# Editing a nanobody against Cas2

The target is Cas2, a CRISPR-associated endoribonuclease from a Leptospiraceae bacterium. The binder is a 125-residue nanobody, and to begin with it has no reliably predicted position on the target. Every structure and binding effect here is computed, with nothing measured in the lab.

Target sequence: MKNLWIISYDISNPKRLRKVAKFLEGYGTRIQESVFKVYVNDRDIEKIKWELTKKIEEIDSIFYFRFCNSCAERIQNQNPKLFQFDKDLTFRIF

Starting nanobody: QVQLVESGGGSVQAGGSLRLSCAASGSTFSLLMMGWFRQAPGKEREGVAALYVETGGEYYANSVKGRFTVSLDNAKNTVYLQMNSLKPEDTALYYCAAIYSTGPDSDFSRLTTYWGQGTQVTVSA

In silico complex, binder last:
């Protein structure tokens, strides 16, 4: 059974920040600069937690928010940024 | 504090087998995951295999699927890695890792990772 997870991180080092973001892009969609949504089962979120352990340092912070599916449908986004649009990306180039 | 004691490393010829073990002690917090990472000289550390304690879920790197098996002895708080059909490419320093959920003193659980010192595995052609 898949659930929505919101993954929010605070990583000050630019290299680690890019590695974490690139990893999460393989699972889901960026919705804020350091916030991703992923729609995954328990095995995949366990794998995400395991893999992120080696990409962060003790001073870095990550929150994992799990939502039941009915609760997820009630999450509201005001004035969303246009991250999902950008295949040629202005300053978010690969 | 949490202590991880690794054993079972060594040298073996290609096609051989080794069994690593890692015993965890010294915590009153909940163990969430245990598993193994490895690092070859000049390469990045990579995940090898892990077990999620609550669900019994097992994770393997694609390069070791079908050859390596992770298991947990709950009574001893010990994770094992059975490595079969070893290849020279498996040569690395193998680290045990454990992720704990630290107490419920807040609304959120905090995940803390502890690392072993590593045990060398060398596979000769």

Residues are numbered sequentially along each chain, not by an antibody scheme. Each candidate is made from, and compared with, the best design so far, called the template.

## Candidate 1: G57N

The binder's Gly57 lies in CDR2 and, with no settled pose, has no contacts to assign. Changing it to asparagine is predicted to improve binding, and this candidate becomes the template.

A pose emerges in which Asn57 hydrogen-bonds to Glu46 on a target helix. Its neutral amide can donate to the carboxylate, plausibly supplying an anchor that glycine lacks.

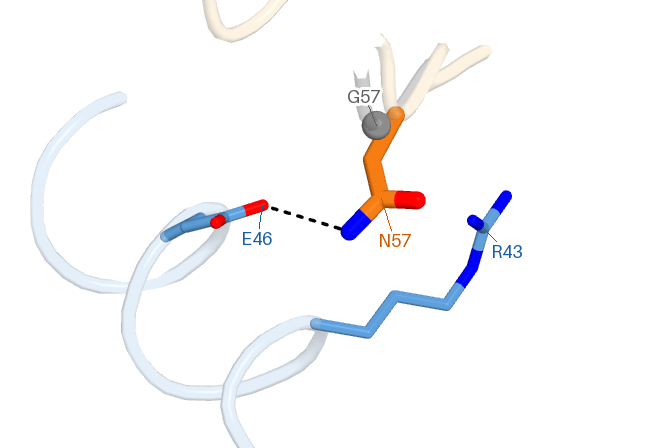
G57N beside target Arg43 and Glu46, with the old side chain in gray, the new one in orange and target residues in blue. Here and below, any dashes link polar atoms that lie close in one sampled model; the description keeps to bonds found in a majority of the models.

## Candidate 2: M33L

In CDR1, the binder's Met33 rests against the target's Trp50. With leucine there, predicted affinity decreases.

The pose becomes uncertain. Leucine is also hydrophobic, but it is shorter and branched, so it may fit the indole ring less well than flexible methionine.

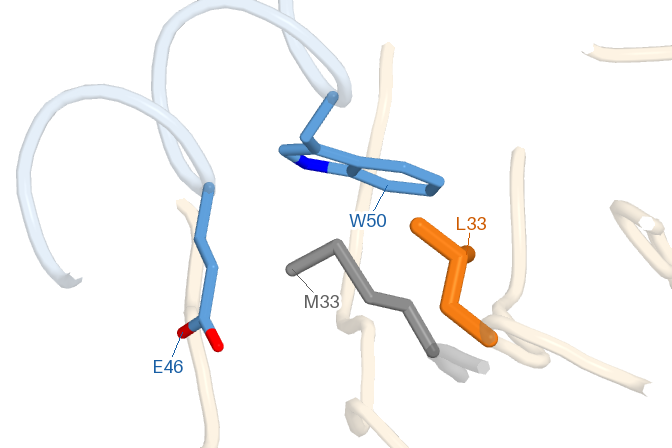
M33L with target Glu46 and Trp50.

## Candidate 3: M33H

Histidine now replaces the same methionine next to the target's Trp50. This candidate underperforms in silico.

No dependable pose remains. Histidine is more rigid and more polar, and taken with leucine, it suggests that methionine's reach and pliability matter here.

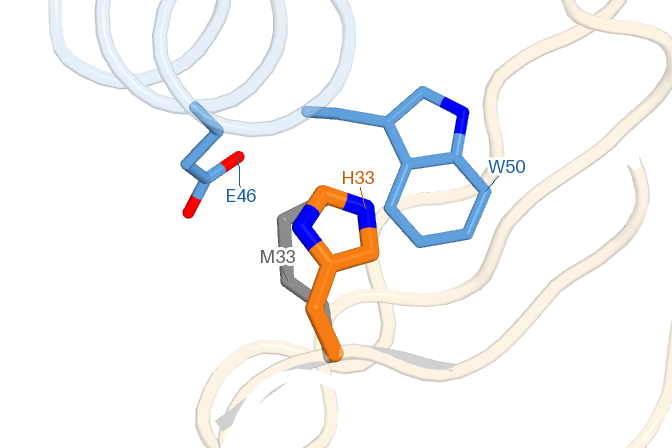
M33H with target Glu46 and Trp50.

## Candidate 4: Y59W

The binder's Tyr59, in CDR2, hydrogen-bonds to the target's Glu46 and the backbone of Arg43, and lies against both residues and Lys47. Tryptophan is predicted to impair binding severely.

The nanobody loses its defined placement. The larger ring has no hydroxyl, so it probably cannot reproduce tyrosine's hydrogen bonds and may crowd the helix.

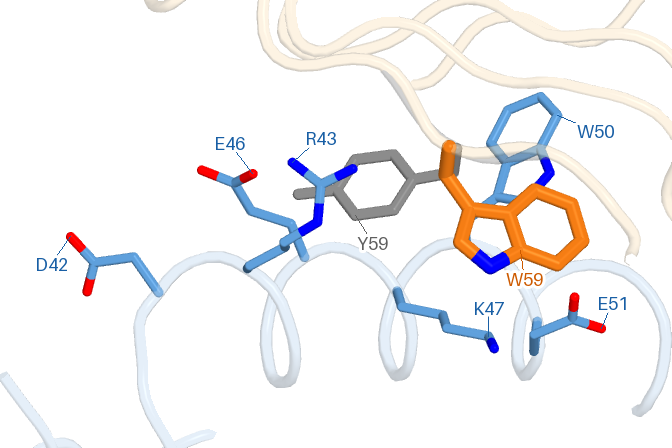
Y59W laid onto the earlier pose, near target Arg43, Glu46, Lys47 and Trp50.

## Candidate 5: E58W

Next door, the binder's Glu58 uses its backbone to hydrogen-bond with the target's Arg43. Tryptophan here is computed to be strongly unfavorable.

The complex is no longer confidently placed. A backbone bond alone does not explain this, though added bulk or the loss of negative charge near the arginine might.

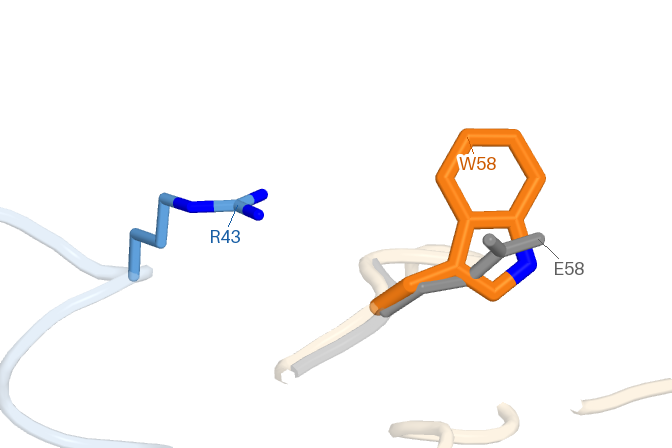
E58W laid onto the earlier pose, beside target Arg43.

## Candidate 6: A50R

The binder's Ala50, in CDR2, sits against the target's Trp50. Arginine in its place is predicted to diminish binding.

The prediction settles on no clear arrangement. A long, charged side chain likely overfills a space where a methyl group lets the tryptophan come close.

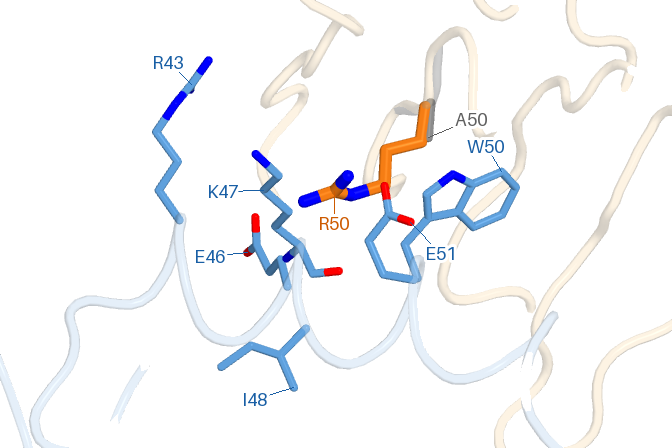
A50R laid onto the earlier pose, among target Glu46, Lys47, Trp50 and their neighbors.

## Candidate 7: N57R

Arginine replaces the binder's Asn57, which hydrogen-bonds to the target's Glu46. Predicted affinity decreases sharply.

No reliable pose survives. Although arginine could pair with glutamate in principle, it may be too long here, and it brings positive charge near the target's Arg43.

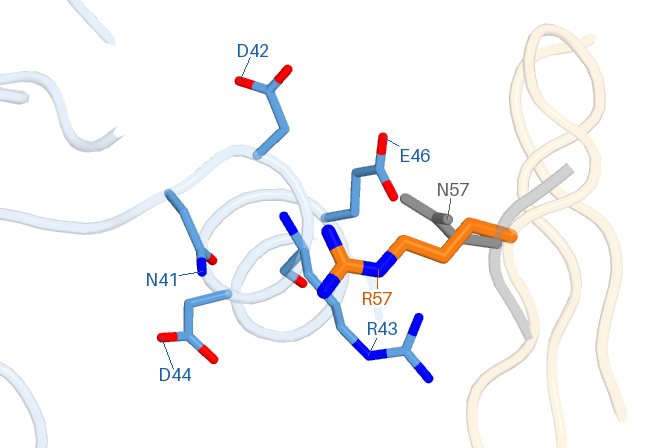
N57R laid onto the earlier pose, near target Arg43, Asp44 and Glu46.

## Candidate 8: E58D

This edit shortens the binder's Glu58, whose backbone bonds to the target's Arg43. Predicted binding is essentially unchanged, so the template stays.

Asp58 keeps that bond and adds a salt bridge to Arg43, with no evident gain. Either acid seems acceptable, unlike bulky tryptophan.

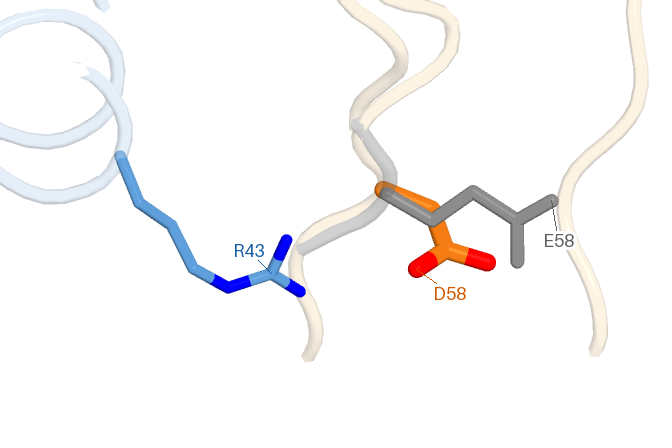
E58D beside target Arg43.

## Candidate 9: N57E

The binder's Asn57, partner of the target's Glu46, now becomes glutamate. The candidate underperforms badly in silico.

The pose is lost, probably because one carboxylate faces another. Across glycine, arginine, glutamate and asparagine, this position appears to prefer a compact, neutral hydrogen-bond donor.

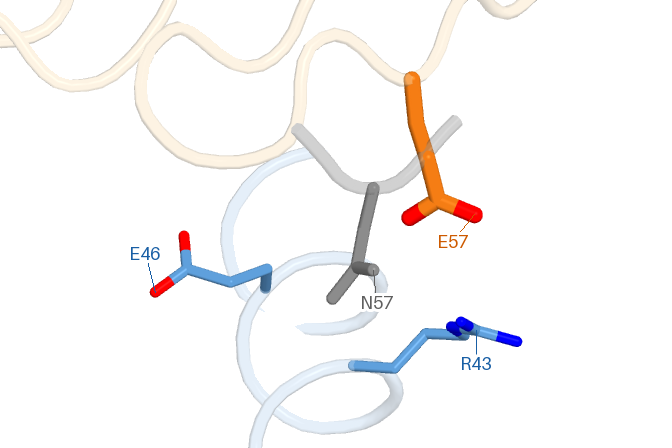
N57E with target Arg43 and Glu46.

## Candidate 10: S109E

The binder's Ser109, in CDR3, makes no consistent contact with the target. Glutamate is predicted to boost binding, and the edit joins G57N in the template.

Glu109 forms a salt bridge with the target's Lys49 and a backbone-to-backbone hydrogen bond with Tyr64, linking CDR3 to both helix and strand. The pose also shifts. The binder's Asn57 gains packing and a hydrogen bond with target Arg43, and its Tyr59 reaches target Trp50. Meanwhile, binder Phe37 leaves target Thr53, and backbone bonds from binder Arg45 and Glu58 to target Lys54 and Arg43, respectively, disappear. The charge pair is a plausible cause of the gain, but the rearrangement may contribute.

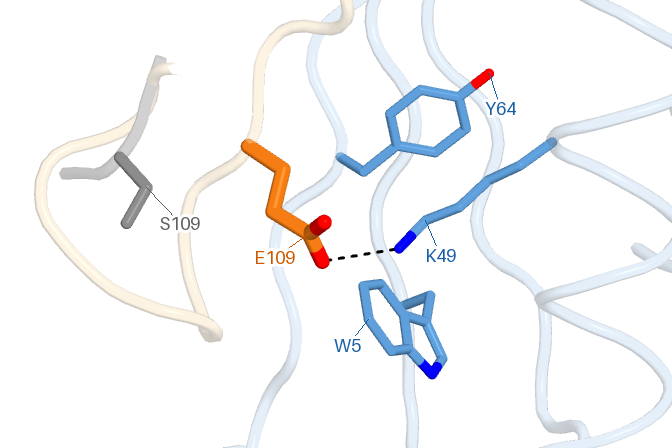
S109E with target Trp5, Lys49 and Tyr64, the old binder laid onto the new pose.

## Candidate 11: D107L

In CDR3, the binder's Asp107 meets the target's Arg66 through packing, a salt bridge and a hydrogen bond between backbones. Leucine leaves predicted affinity about the same and is not carried forward.

Of those contacts, only the backbone bond remains, and binder Asn57 loses its hydrogen bond to target Arg43. The main chain may matter more than the charge at position 107.

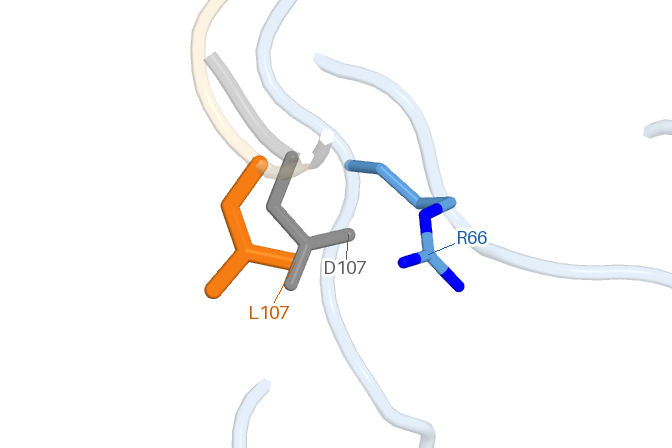
D107L beside target Arg66.

## Candidate 12: I99L

The binder's Ile99, in CDR3, just grazes the target's Thr53. Its isomer leucine is computed to be highly unfavorable.

Leu99 brushes target Lys49 instead, and the pose moves. Binder Glu58 regains its backbone bond to target Arg43, and binder Trp115 meets target Thr53. However, binder Tyr59 leaves target Trp50, and binder Asp107 loses its packing and backbone bond with target Arg66. Isoleucine's branching may help shape CDR3.

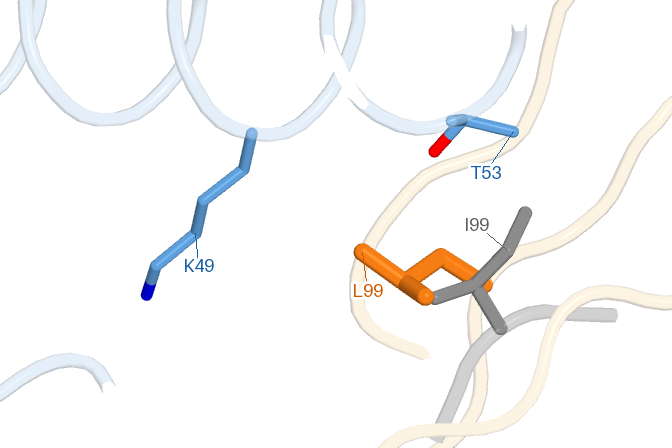
I99L with target Lys49 and Thr53.

## Candidate 13: F108G

The binder's Phe108, in CDR3, nestles against Phe63 and Phe65 on the target's strand. Glycine is predicted to diminish binding greatly.

The nanobody has no convincing placement. Removing the ring takes away aromatic packing and probably loosens the loop too.

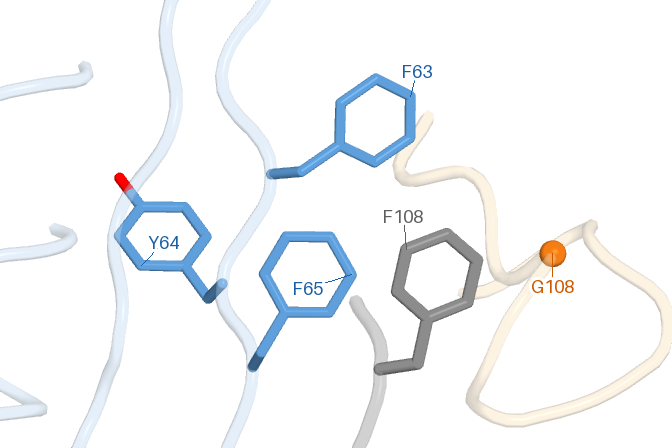
F108G laid onto the earlier pose, beside target Phe63, Tyr64 and Phe65.

## Candidate 14: Y52F

In CDR2, the binder's Tyr52 leans on the target's Glu46. Phenylalanine outperforms it in silico, so the template now carries this edit as well.

Phe52 keeps that contact and also reaches target Trp50, while binder Met33 gains contact with target Thr53. The hydroxyl had no hydrogen bond to the target, and removing it may let the ring settle closer to the tryptophan.

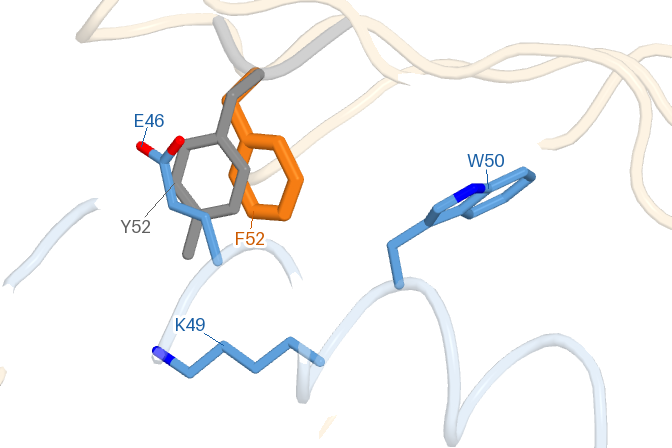
Y52F with target Glu46, Lys49 and Trp50.

## Candidate 15: I99L

Leucine is tried again, on the template containing Phe52, where binder Ile99 still skims the target's Thr53. Predicted affinity decreases, though less steeply than before.

Leu99 keeps the faint contact. Binder Phe37 and Phe52 gain contacts with target Thr53 and Lys49, respectively, but binder Met33 leaves Thr53 and binder Tyr59 loses its bond to the target's Arg43 backbone. Again the effect looks indirect, consistent with a role in loop shape.

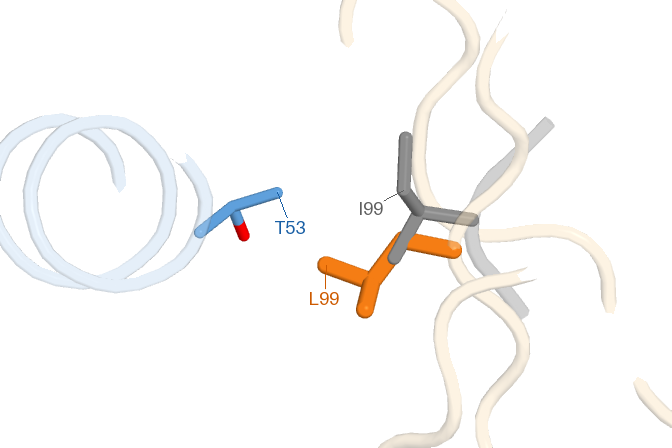
I99L beside target Thr53.

## Candidate 16: L111T

The binder's Leu111, in CDR3, lies against the target's Lys49 and Tyr64. Threonine is predicted to impair binding.

Thr111 touches only Tyr64. Binder Phe52 picks up target Lys49, while binder Met33 loses target Thr53. The smaller, polar side chain probably cannot span the gap between helix and strand.

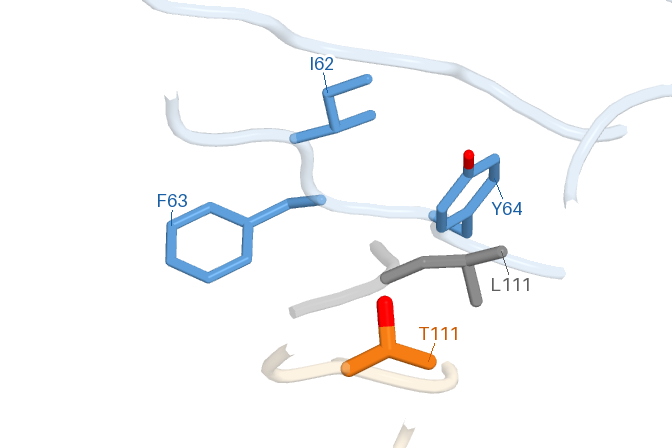
L111T with target Ile62, Phe63 and Tyr64, the old binder laid onto the new pose.

## The final design

The best design is candidate 14, which combines G57N, S109E and Y52F. It far outperforms the starting nanobody in silico, although its modelled interface is only moderately confident.

Final sequence: QVQLVESGGGSVQAGGSLRLSCAASGSTFSLLMMGWFRQAPGKEREGVAALFVETGNEYYANSVKGRFTVSLDNAKNTVYLQMNSLKPEDTALYYCAAIYSTGPDSDFERLTTYWGQGTQVTVSA

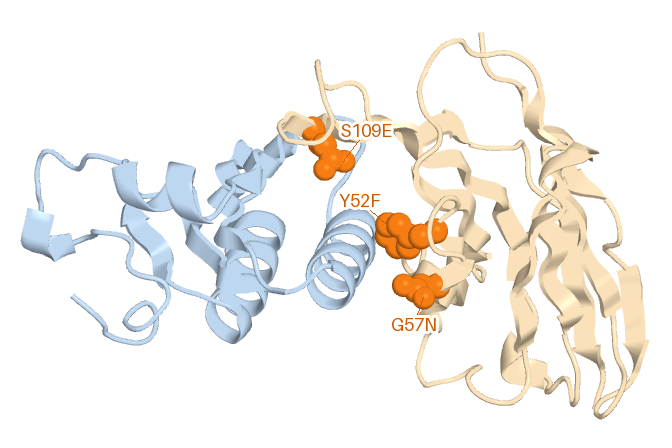
The final complex, with the target in pale blue, the binder in pale orange and the side chains that differ from the start as orange spheres.

## What this target wants

On the target's helix, the predictions favor a close nonpolar fit around Trp50: flexible methionine at binder position 33, small alanine at 50 and phenylalanine at 52. The target's Glu46 suits neutral hydrogen-bonding partners, supplied by binder Asn57 and Tyr59, along with the untested Thr55.

Along the target's strand, they favor backbone pairing from binder positions 107 and 109, with an aromatic ring at 108 against target Phe65. Glutamate at binder position 109 and leucine at 111 both engage the target's Lys49, and isoleucine at 99 appears to support the arrangement.

The predictions argue against long, charged side chains at binder positions 50 and 57, tryptophan at 58 or 59, leucine at 33 or 99, histidine at 33, and shrinking 108 or 111. Salt bridges need judging individually, since adding one at 58 or removing one at 107 leaves computed binding about the same.